Interviewer: The target is pyrimidine/purine nucleoside phosphorylase from Prochlorococcus marinus. Target sequence: MIQKKTLGVMLEGGYEFKTASRKLMQIHSGKLNVKIEGDQDWTFITEGMDFNVPKNSSFCLEVLELVNYTCSYFDD
Starting nanobody sequence: QVQLVESGGGLVQPGGSLRLSCAASGFTVSDYTMAWFRQAPGKEREGVSWLSSFGDFPTYVDSVKDRFTISRHNANNTVYLQMNMLKPEDTAIYYCAAWPAVTGDDLGEPERYWGQGTQVTVSS

Predicted structure:
């Protein structure tokens, strides 16, 4: 079930986030690499792609070009 | 108080090596993203390497890949940048930076902390 949905902008640079709820990140423009806790390698994400982050986890982003995104939060 | 103190810069010949140190206080280095940036004369500051608080996610810009190694040493609360195969274009002031993971579930911009910098000069 979706608890909320937010729109945002991320500037170029590195980010680390710790999650409580499961998230769906939808990328509307820009470029980033993502690495979720437990992954071996970074995954390249660009316009029109999305990725899921499990609840009670963490993830890192390397924003290569300014990113516009939607983040959906789920109460699973 | 968060404080970052860089050391280990100096003058070195092309092909040489240096190891930079960033001693941290006011926080535990394993809890923060630790990063190295550099700024060459007349240029904007650029990222060089990042190490996530997970400890297993090192990132390097393409120009330093396979030559530079970032490492975290928790026992002395210090982060290092081992720089090998140095080139004149690596000449810059090198800055240590640190920021916490964004917590509380919402996405946002972390507060970033900077050291004072240490000069690295690669010249024959």
All structures and binding outcomes discussed here are computed, not measured.

Interviewer: Numbering runs sequentially along each chain as shown. The first candidate carries R112Y, near the end of CDR3. What does R112 do beforehand?

Designer: Very little: it only grazes the target's Y15. With tyrosine there, predicted binding is improved, and this candidate becomes the reference. Y112 packs on the target's L11 and Y15 and hydrogen-bonds to Y15 and to the backbone of L11. The whole pose shifts too: the binder's T33 now reaches the backbone of target G14, while S53 loses its hydrogen bond to target E16. A likely reason is that tyrosine brings both a ring and a hydroxyl to a spot where arginine finds no partner.

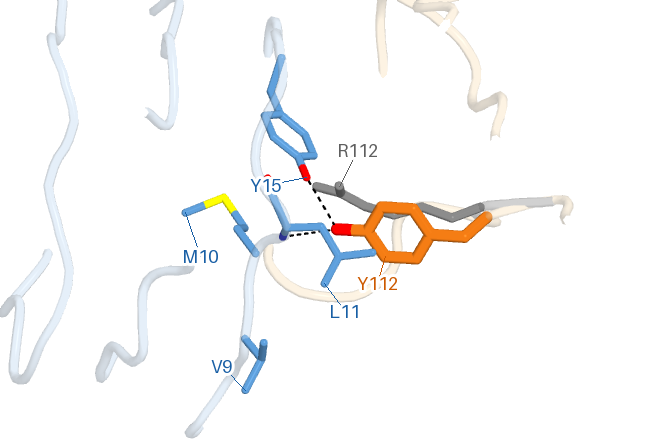
R112Y in close-up, with the old binder laid onto the new pose: old side chain gray, new one orange, and target residues V9, M10, L11 and Y15 blue. These views use one predicted model apiece and draw its polar contacts as dashes; the text follows the consensus of the predictions, so the two can differ.

Interviewer: Next is Y112F, which keeps the ring and removes the hydroxyl.

Designer: In the reference, Y112 uses both parts, packing on target L11 and Y15 and hydrogen-bonding to each. Predicted binding is sharply reduced, so the reference stays. The model no longer settles on a placement for the binder, leaving no new contacts to read. Phenylalanine can still stack but cannot hydrogen-bond through its side chain, which probably matters here.

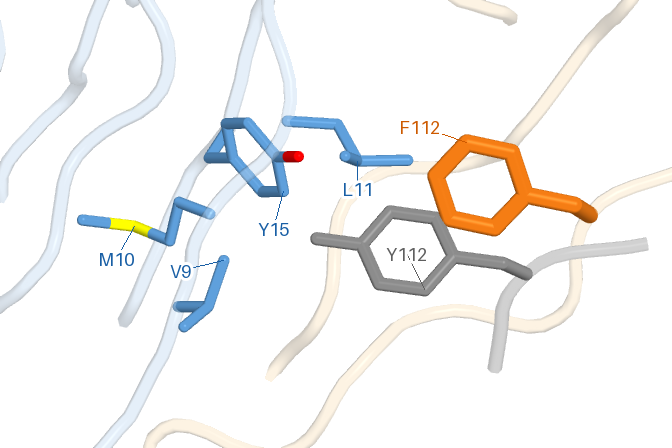
Y112F in close-up, with target residues V9, M10, L11 and Y15.

Interviewer: Now W99K, in the first half of CDR3. What is lysine replacing?

Designer: A broad aromatic side chain that packs on the target's E12, G13 and Y15 and hydrogen-bonds to the backbone of G14. The outcome is a large drop: predicted binding is reduced far below the reference, which is kept. The variant has no reliable pose. Lysine is long and charged, and it likely cannot replace the flat surface that tryptophan lays against Y15.

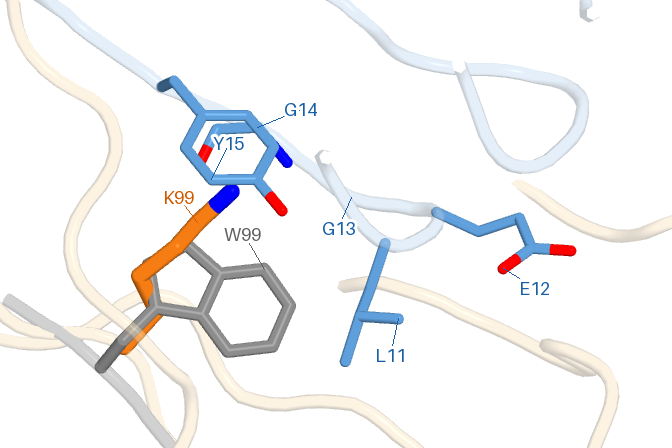
W99K in close-up, laid onto the earlier design's pose, with target residues L11, E12, G13, G14 and Y15.

Interviewer: The next candidate pairs two mutations, S52K/Y112M, one in CDR2 and one in CDR3.

Designer: S52 hydrogen-bonds to the target's E62, and Y112 makes its packing and hydrogen bonds at L11 and Y15. Together the mutations leave predicted binding much reduced, and the reference is unchanged. No dependable interface emerges. Methionine is greasy but has neither ring nor hydroxyl, a plausible weakness at 112. The effect of lysine beside the acidic E62 can't be separated from it.

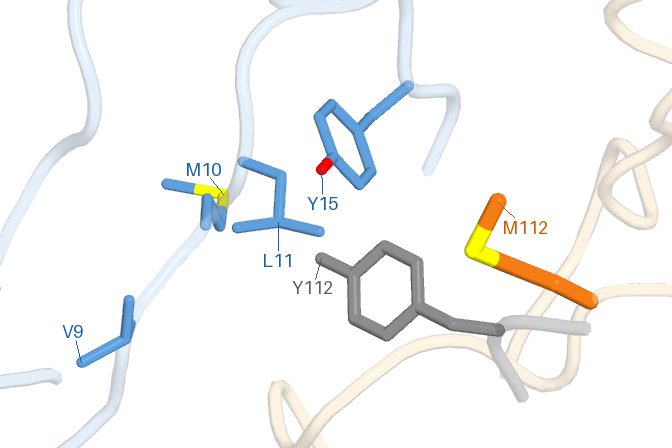
Y112M from the S52K/Y112M candidate in close-up, with target residues V9, M10, L11 and Y15.

Interviewer: Then D105S/D106T, which swaps two neighboring acids in CDR3 for small polar residues.

Designer: D105 forms a salt bridge with the target's K23, hydrogen-bonds to the backbone of A20, packs on T19 and A20, and pairs backbone to backbone with K18. D106 forms a salt bridge with K4. Without the two acids, predicted binding is reduced by a wide margin, and the reference stands. The modelled complex becomes too uncertain to interpret. Serine and threonine carry no charge, so neither lysine keeps its salt bridge partner; that is the probable cause, though the two positions aren't tested apart here.

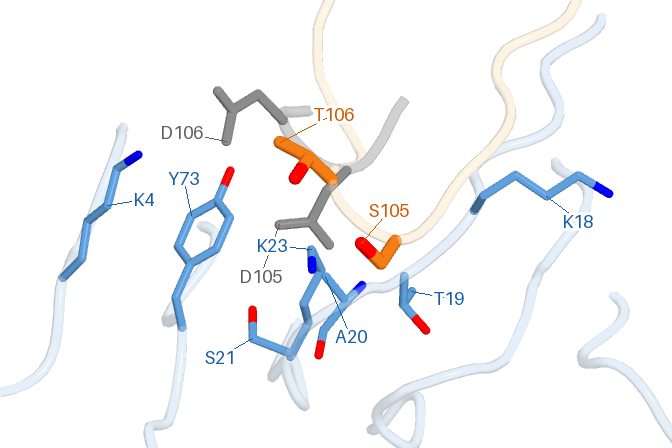
D105S/D106T in close-up, laid onto the earlier design's pose, with target residues K4, K18, T19, A20, S21, K23 and Y73.

Interviewer: P110K comes next, also in CDR3, between the acids and Y112.

Designer: P110 packs on the target's Y15. Replacing it costs a great deal: predicted binding is strongly reduced, and the reference carries on. The model gives no trustworthy placement. Proline is compact, rigid and uncharged, whereas lysine is flexible and charged, so it is likely a poorer neighbor for an aromatic ring.

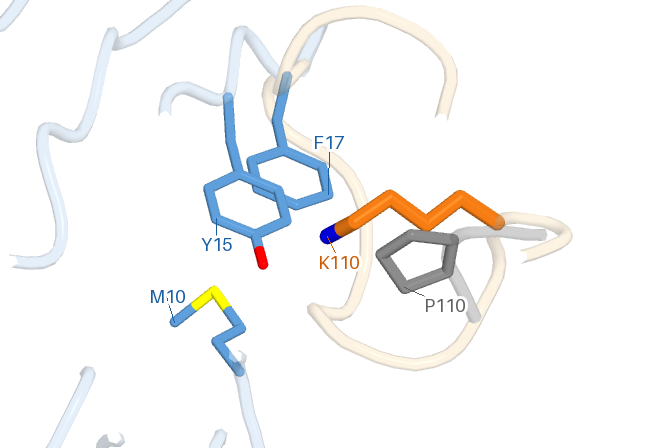
P110K in close-up, laid onto the earlier design's pose, with target residues M10, Y15 and F17.

Interviewer: Back to position 112, with Y112L on its own.

Designer: The tyrosine being removed packs on target L11 and Y15, with hydrogen bonds to Y15 and to L11's backbone. Leucine leaves predicted binding far lower, so Y112 remains in the reference. Again there is no settled pose. Leucine is hydrophobic but lacks both the aromatic ring and the hydroxyl, so greasiness alone seems not to be enough.

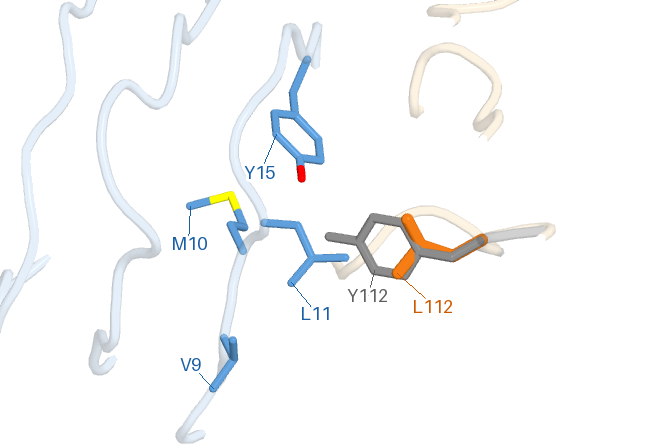
Y112L in close-up, laid onto the earlier design's pose, with target residues V9, M10, L11 and Y15.

Interviewer: The next candidate is T59R/D105M, again spanning CDR2 and CDR3.

Designer: T59 makes only slight contact with the target's E62. D105 does much more, with its salt bridge to K23 and its contacts along K18, T19 and A20. Predicted binding is heavily reduced, and the reference holds its place. No interface can be read from the result. Methionine cannot pair with K23's charge, which may be the main loss. Arginine could in principle suit E62, but this pair doesn't show whether it helps or harms.

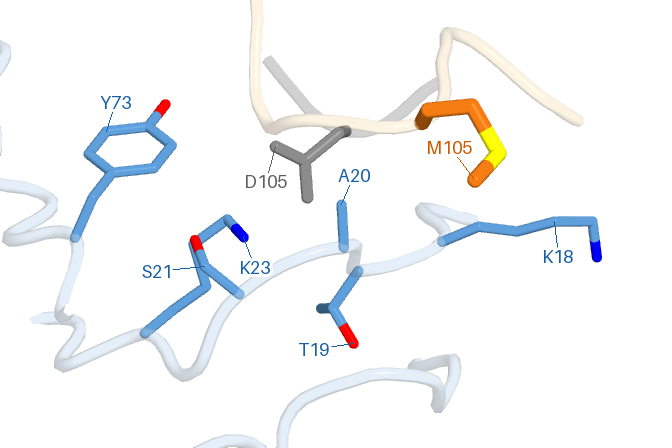
D105M from the T59R/D105M candidate in close-up, with target residues K18, T19, A20, S21, K23 and Y73.

Interviewer: And Y112Q, a polar side chain without a ring?

Designer: It replaces the same tyrosine contacts, packing and hydrogen bonds at target L11 and Y15. Predicted binding is again reduced severely, and the reference is not replaced. The binder's position is left undefined. Glutamine can hydrogen-bond but offers no aromatic face, so polarity without a ring also appears insufficient.

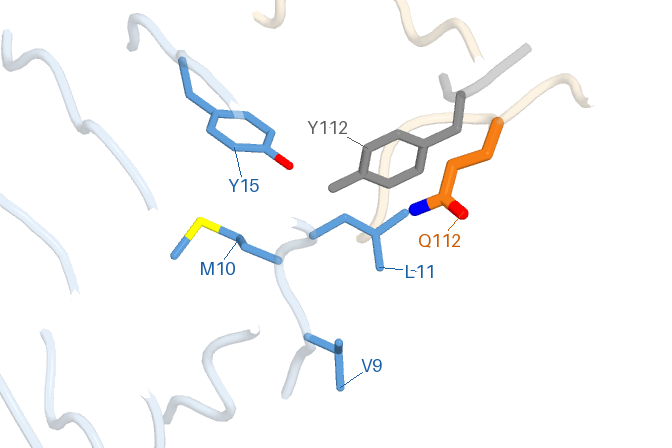
Y112Q in close-up, with target residues V9, M10, L11 and Y15.

Interviewer: Two aromatic positions change together in W99E/Y112H.

Designer: W99 covers the target's E12, G13 and Y15 and hydrogen-bonds to G14's backbone, while Y112 contacts L11 and Y15. With both replaced, predicted binding is much reduced, and the reference stays. The prediction yields no firm contacts. Glutamate brings a negative charge close to the target's own E12, a likely penalty, but the share due to histidine is unknown.

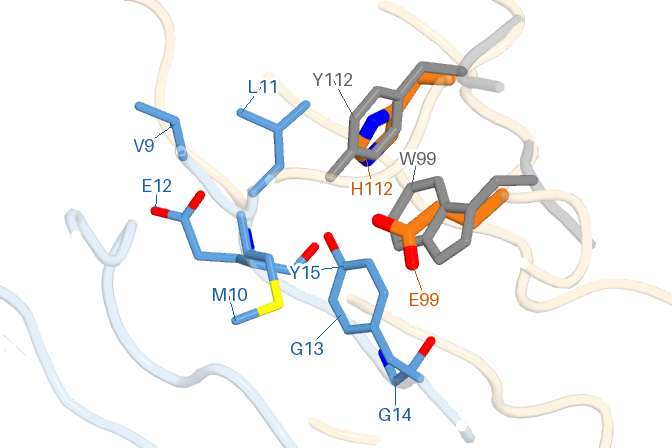
W99E/Y112H in close-up, laid onto the earlier design's pose, with target residues V9, M10, L11, E12, G13, G14 and Y15.

Interviewer: T59I now isolates position 59 in CDR2.

Designer: T59 only brushes the target's E62, yet isoleucine brings a large loss: predicted binding is reduced, and the reference keeps its threonine. The model can't place the variant with any assurance. Isoleucine lacks threonine's hydroxyl, but so slight a contact doesn't explain so large an effect.

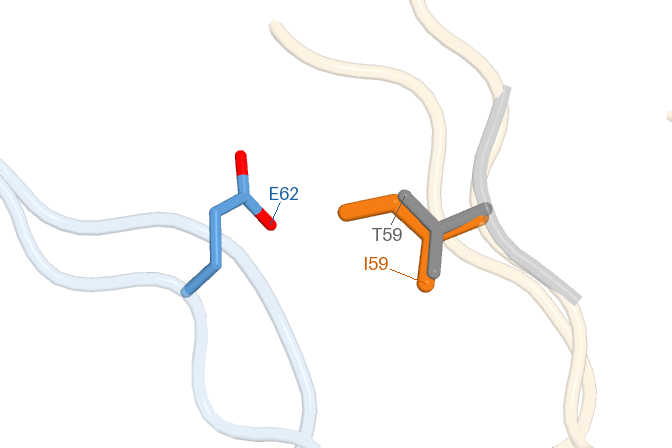
T59I in close-up, laid onto the earlier design's pose, with target residue E62.

Interviewer: T33S, in CDR1, is a small change on paper. What is at stake?

Designer: T33 hydrogen-bonds to the backbone of the target's G14. Serine keeps a hydroxyl and loses only a methyl group, but predicted binding is reduced drastically, and the reference is retained. There is no stable modelled complex to compare. The missing methyl may matter for fit, though the contacts don't account for the size of the drop.

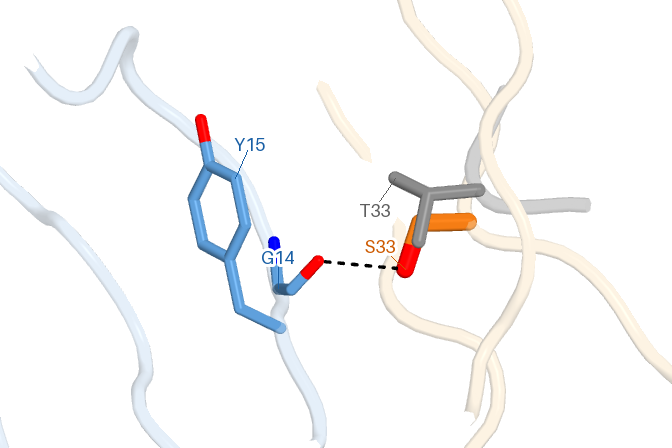
T33S in close-up, with target residues G14 and Y15.

Interviewer: A101P puts a proline into CDR3.

Designer: A101 pairs backbone to backbone with the target's E16. Proline there leaves predicted binding greatly reduced, so the alanine stays in the reference. The pose is lost. Proline has no backbone N–H and is unusually rigid, so it probably disturbs a stretch that works through its backbone.

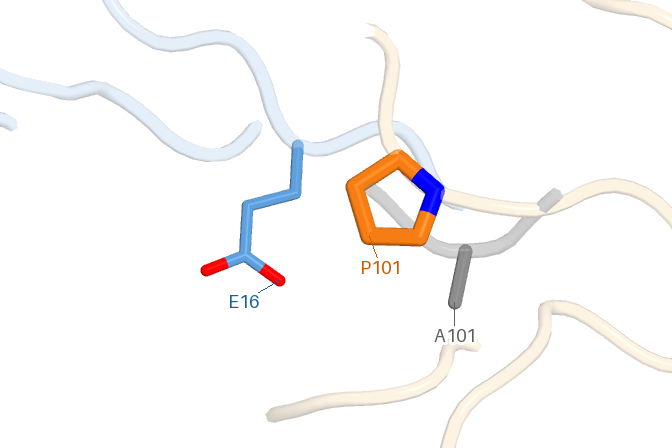
A101P in close-up, with target residue E16.

Interviewer: Y112N offers another polar replacement, shorter than glutamine.

Designer: The tyrosine's contacts at stake are once more those with target L11 and Y15. Predicted binding falls far below the reference, which is kept, and the model commits to no arrangement. Asparagine is polar but small and has no ring, so it likely covers too little of this patch.

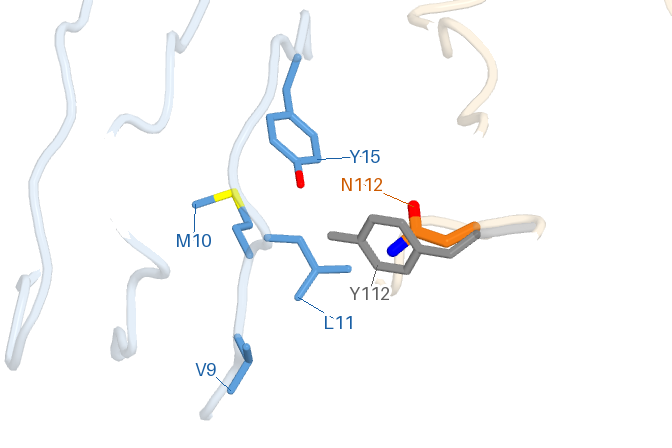
Y112N in close-up, laid onto the earlier design's pose, with target residues V9, M10, L11 and Y15.

Interviewer: W99Y/D106E makes two conservative changes: aromatic for aromatic, acid for acid.

Designer: W99 packs on the target's E12, G13 and Y15 and hydrogen-bonds to G14's backbone; D106 has its salt bridge with K4. Predicted binding is reduced, plainly but less drastically than in the candidates with no clear pose, and the reference remains. Here the interface can be read. E106 keeps the salt bridge and also packs on K4, while Y99 touches only Y15. Tyrosine's smaller ring system may cover less of the target, though the pair alone doesn't assign the loss.

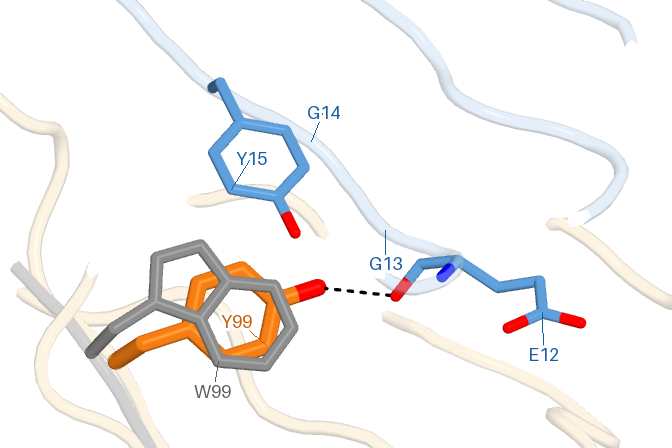
W99Y from the W99Y/D106E candidate in close-up, with target residues E12, G13, G14 and Y15.

Interviewer: F54L/Y112L changes an aromatic in CDR2 along with the one in CDR3.

Designer: F54 packs on the target's G14, Y15, W42, C60 and E62, and Y112 on L11 and Y15. Losing both rings leaves predicted binding severely reduced, with the reference unchanged and no credible pose. Y112L alone gives a similarly large drop, so this candidate says little about leucine at 54.

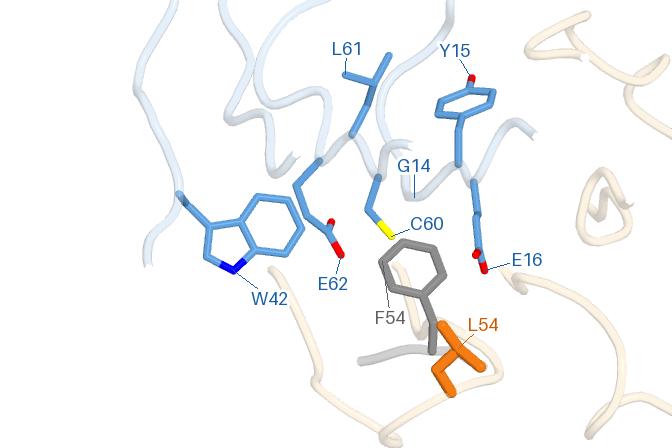
F54L from the F54L/Y112L candidate in close-up, with target residues G14, Y15, E16, W42, C60, L61 and E62.

Interviewer: F54Y/G108D returns to position 54 and adds an acid in CDR3.

Designer: F54 has the broad packing just described, and G108 barely meets the target's Y69. Predicted binding is improved, and this candidate becomes the new reference. Y54 keeps all of F54's packing and adds hydrogen bonds to E62 and to the backbone of L61. D108 makes no steady contact with the target. The added hydroxyl is the likelier source of the gain, but the two mutations aren't separated.

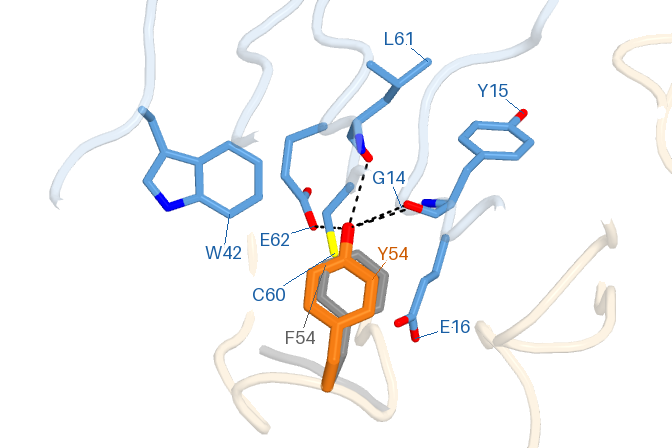
F54Y from the F54Y/G108D candidate in close-up, with target residues G14, Y15, E16, W42, C60, L61 and E62.

Interviewer: With Y54 and D108 in place, L107I exchanges one hydrophobic residue for its isomer.

Designer: L107 sits in a greasy patch of the target, packing on F17, K23, M25, F59, Y69 and C71, while its backbone hydrogen-bonds to Y69 and Y73. Isoleucine gives a further step up: predicted binding is improved, and I107 enters the reference. Its own contacts are the same, and nearby E109 now also packs on target V9. Isoleucine's branched shape may fit slightly better, but the contacts don't settle it.

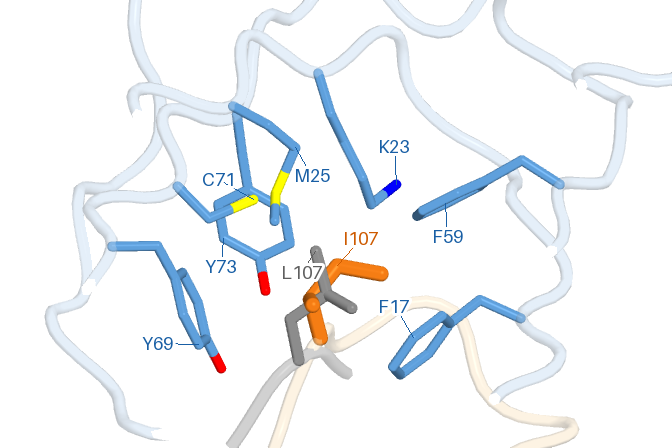
L107I in close-up, with target residues F17, K23, M25, F59, Y69, C71 and Y73.

Interviewer: W99Y now appears alone, on this newer reference.

Designer: W99 packs on target G13 and Y15 and hydrogen-bonds to the backbone of G14. With tyrosine, predicted binding is reduced, and the reference keeps W99. Y99 retains the hydrogen bond and the packing on Y15 but loses G13. Elsewhere, T59 gains a hydrogen bond to E62, while Y112 loses its packing on Y15 and its hydrogen bond to L11's backbone. The smaller side chain probably supports this region less well.

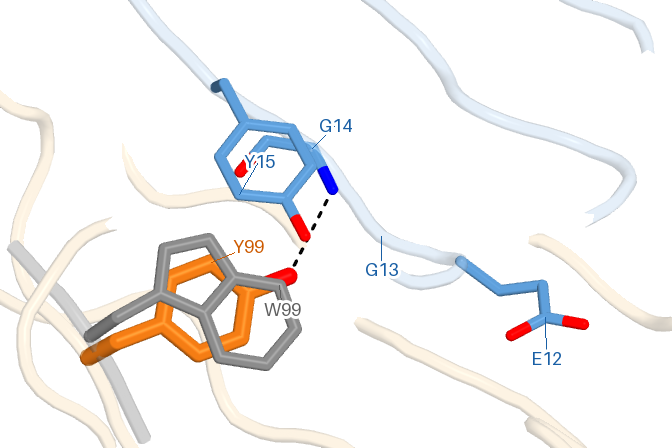
W99Y in close-up, with target residues E12, G13, G14 and Y15.

Interviewer: Which design is best overall?

Designer: The one that adds L107I, carrying R112Y, F54Y, G108D and L107I together. Its predicted improvement over the starting design is large.
Best design sequence: QVQLVESGGGLVQPGGSLRLSCAASGFTVSDYTMAWFRQAPGKEREGVSWLSSYGDFPTYVDSVKDRFTISRHNANNTVYLQMNMLKPEDTAIYYCAAWPAVTGDDIDEPEYYWGQGTQVTVSS

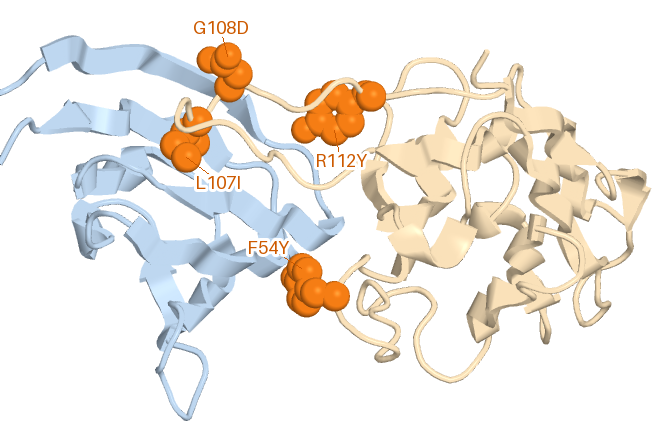
The whole final complex, with the target pale blue, the binder pale orange, and the side chains that differ from the start shown as orange spheres.

Interviewer: So what does this target want from a binder?

Designer: The predictions favor aromatic side chains around the target's L11–Y15 stretch. Position 112 wants tyrosine, with ring and hydroxyl together: phenylalanine, leucine, glutamine and asparagine each fail alone. Position 99 wants tryptophan; tyrosine is a weaker substitute, and lysine is to be avoided. At 54, tyrosine looks best, reaching L61 and E62, though its gain came alongside G108D.

The target's lysines call for acids: D105 facing K23 and D106 facing K4. Removing both charges is costly in the predictions, though neither position is tested alone. Position 107 wants a bulky hydrophobic residue for the patch around F17, F59 and Y69, with isoleucine favored over leucine.

Some quieter positions are just as sensitive. The predictions favor keeping T33, T59 and P110, and avoiding proline at 101, where the backbone pairs with E16. For T33 and T59, the contacts don't fully explain why.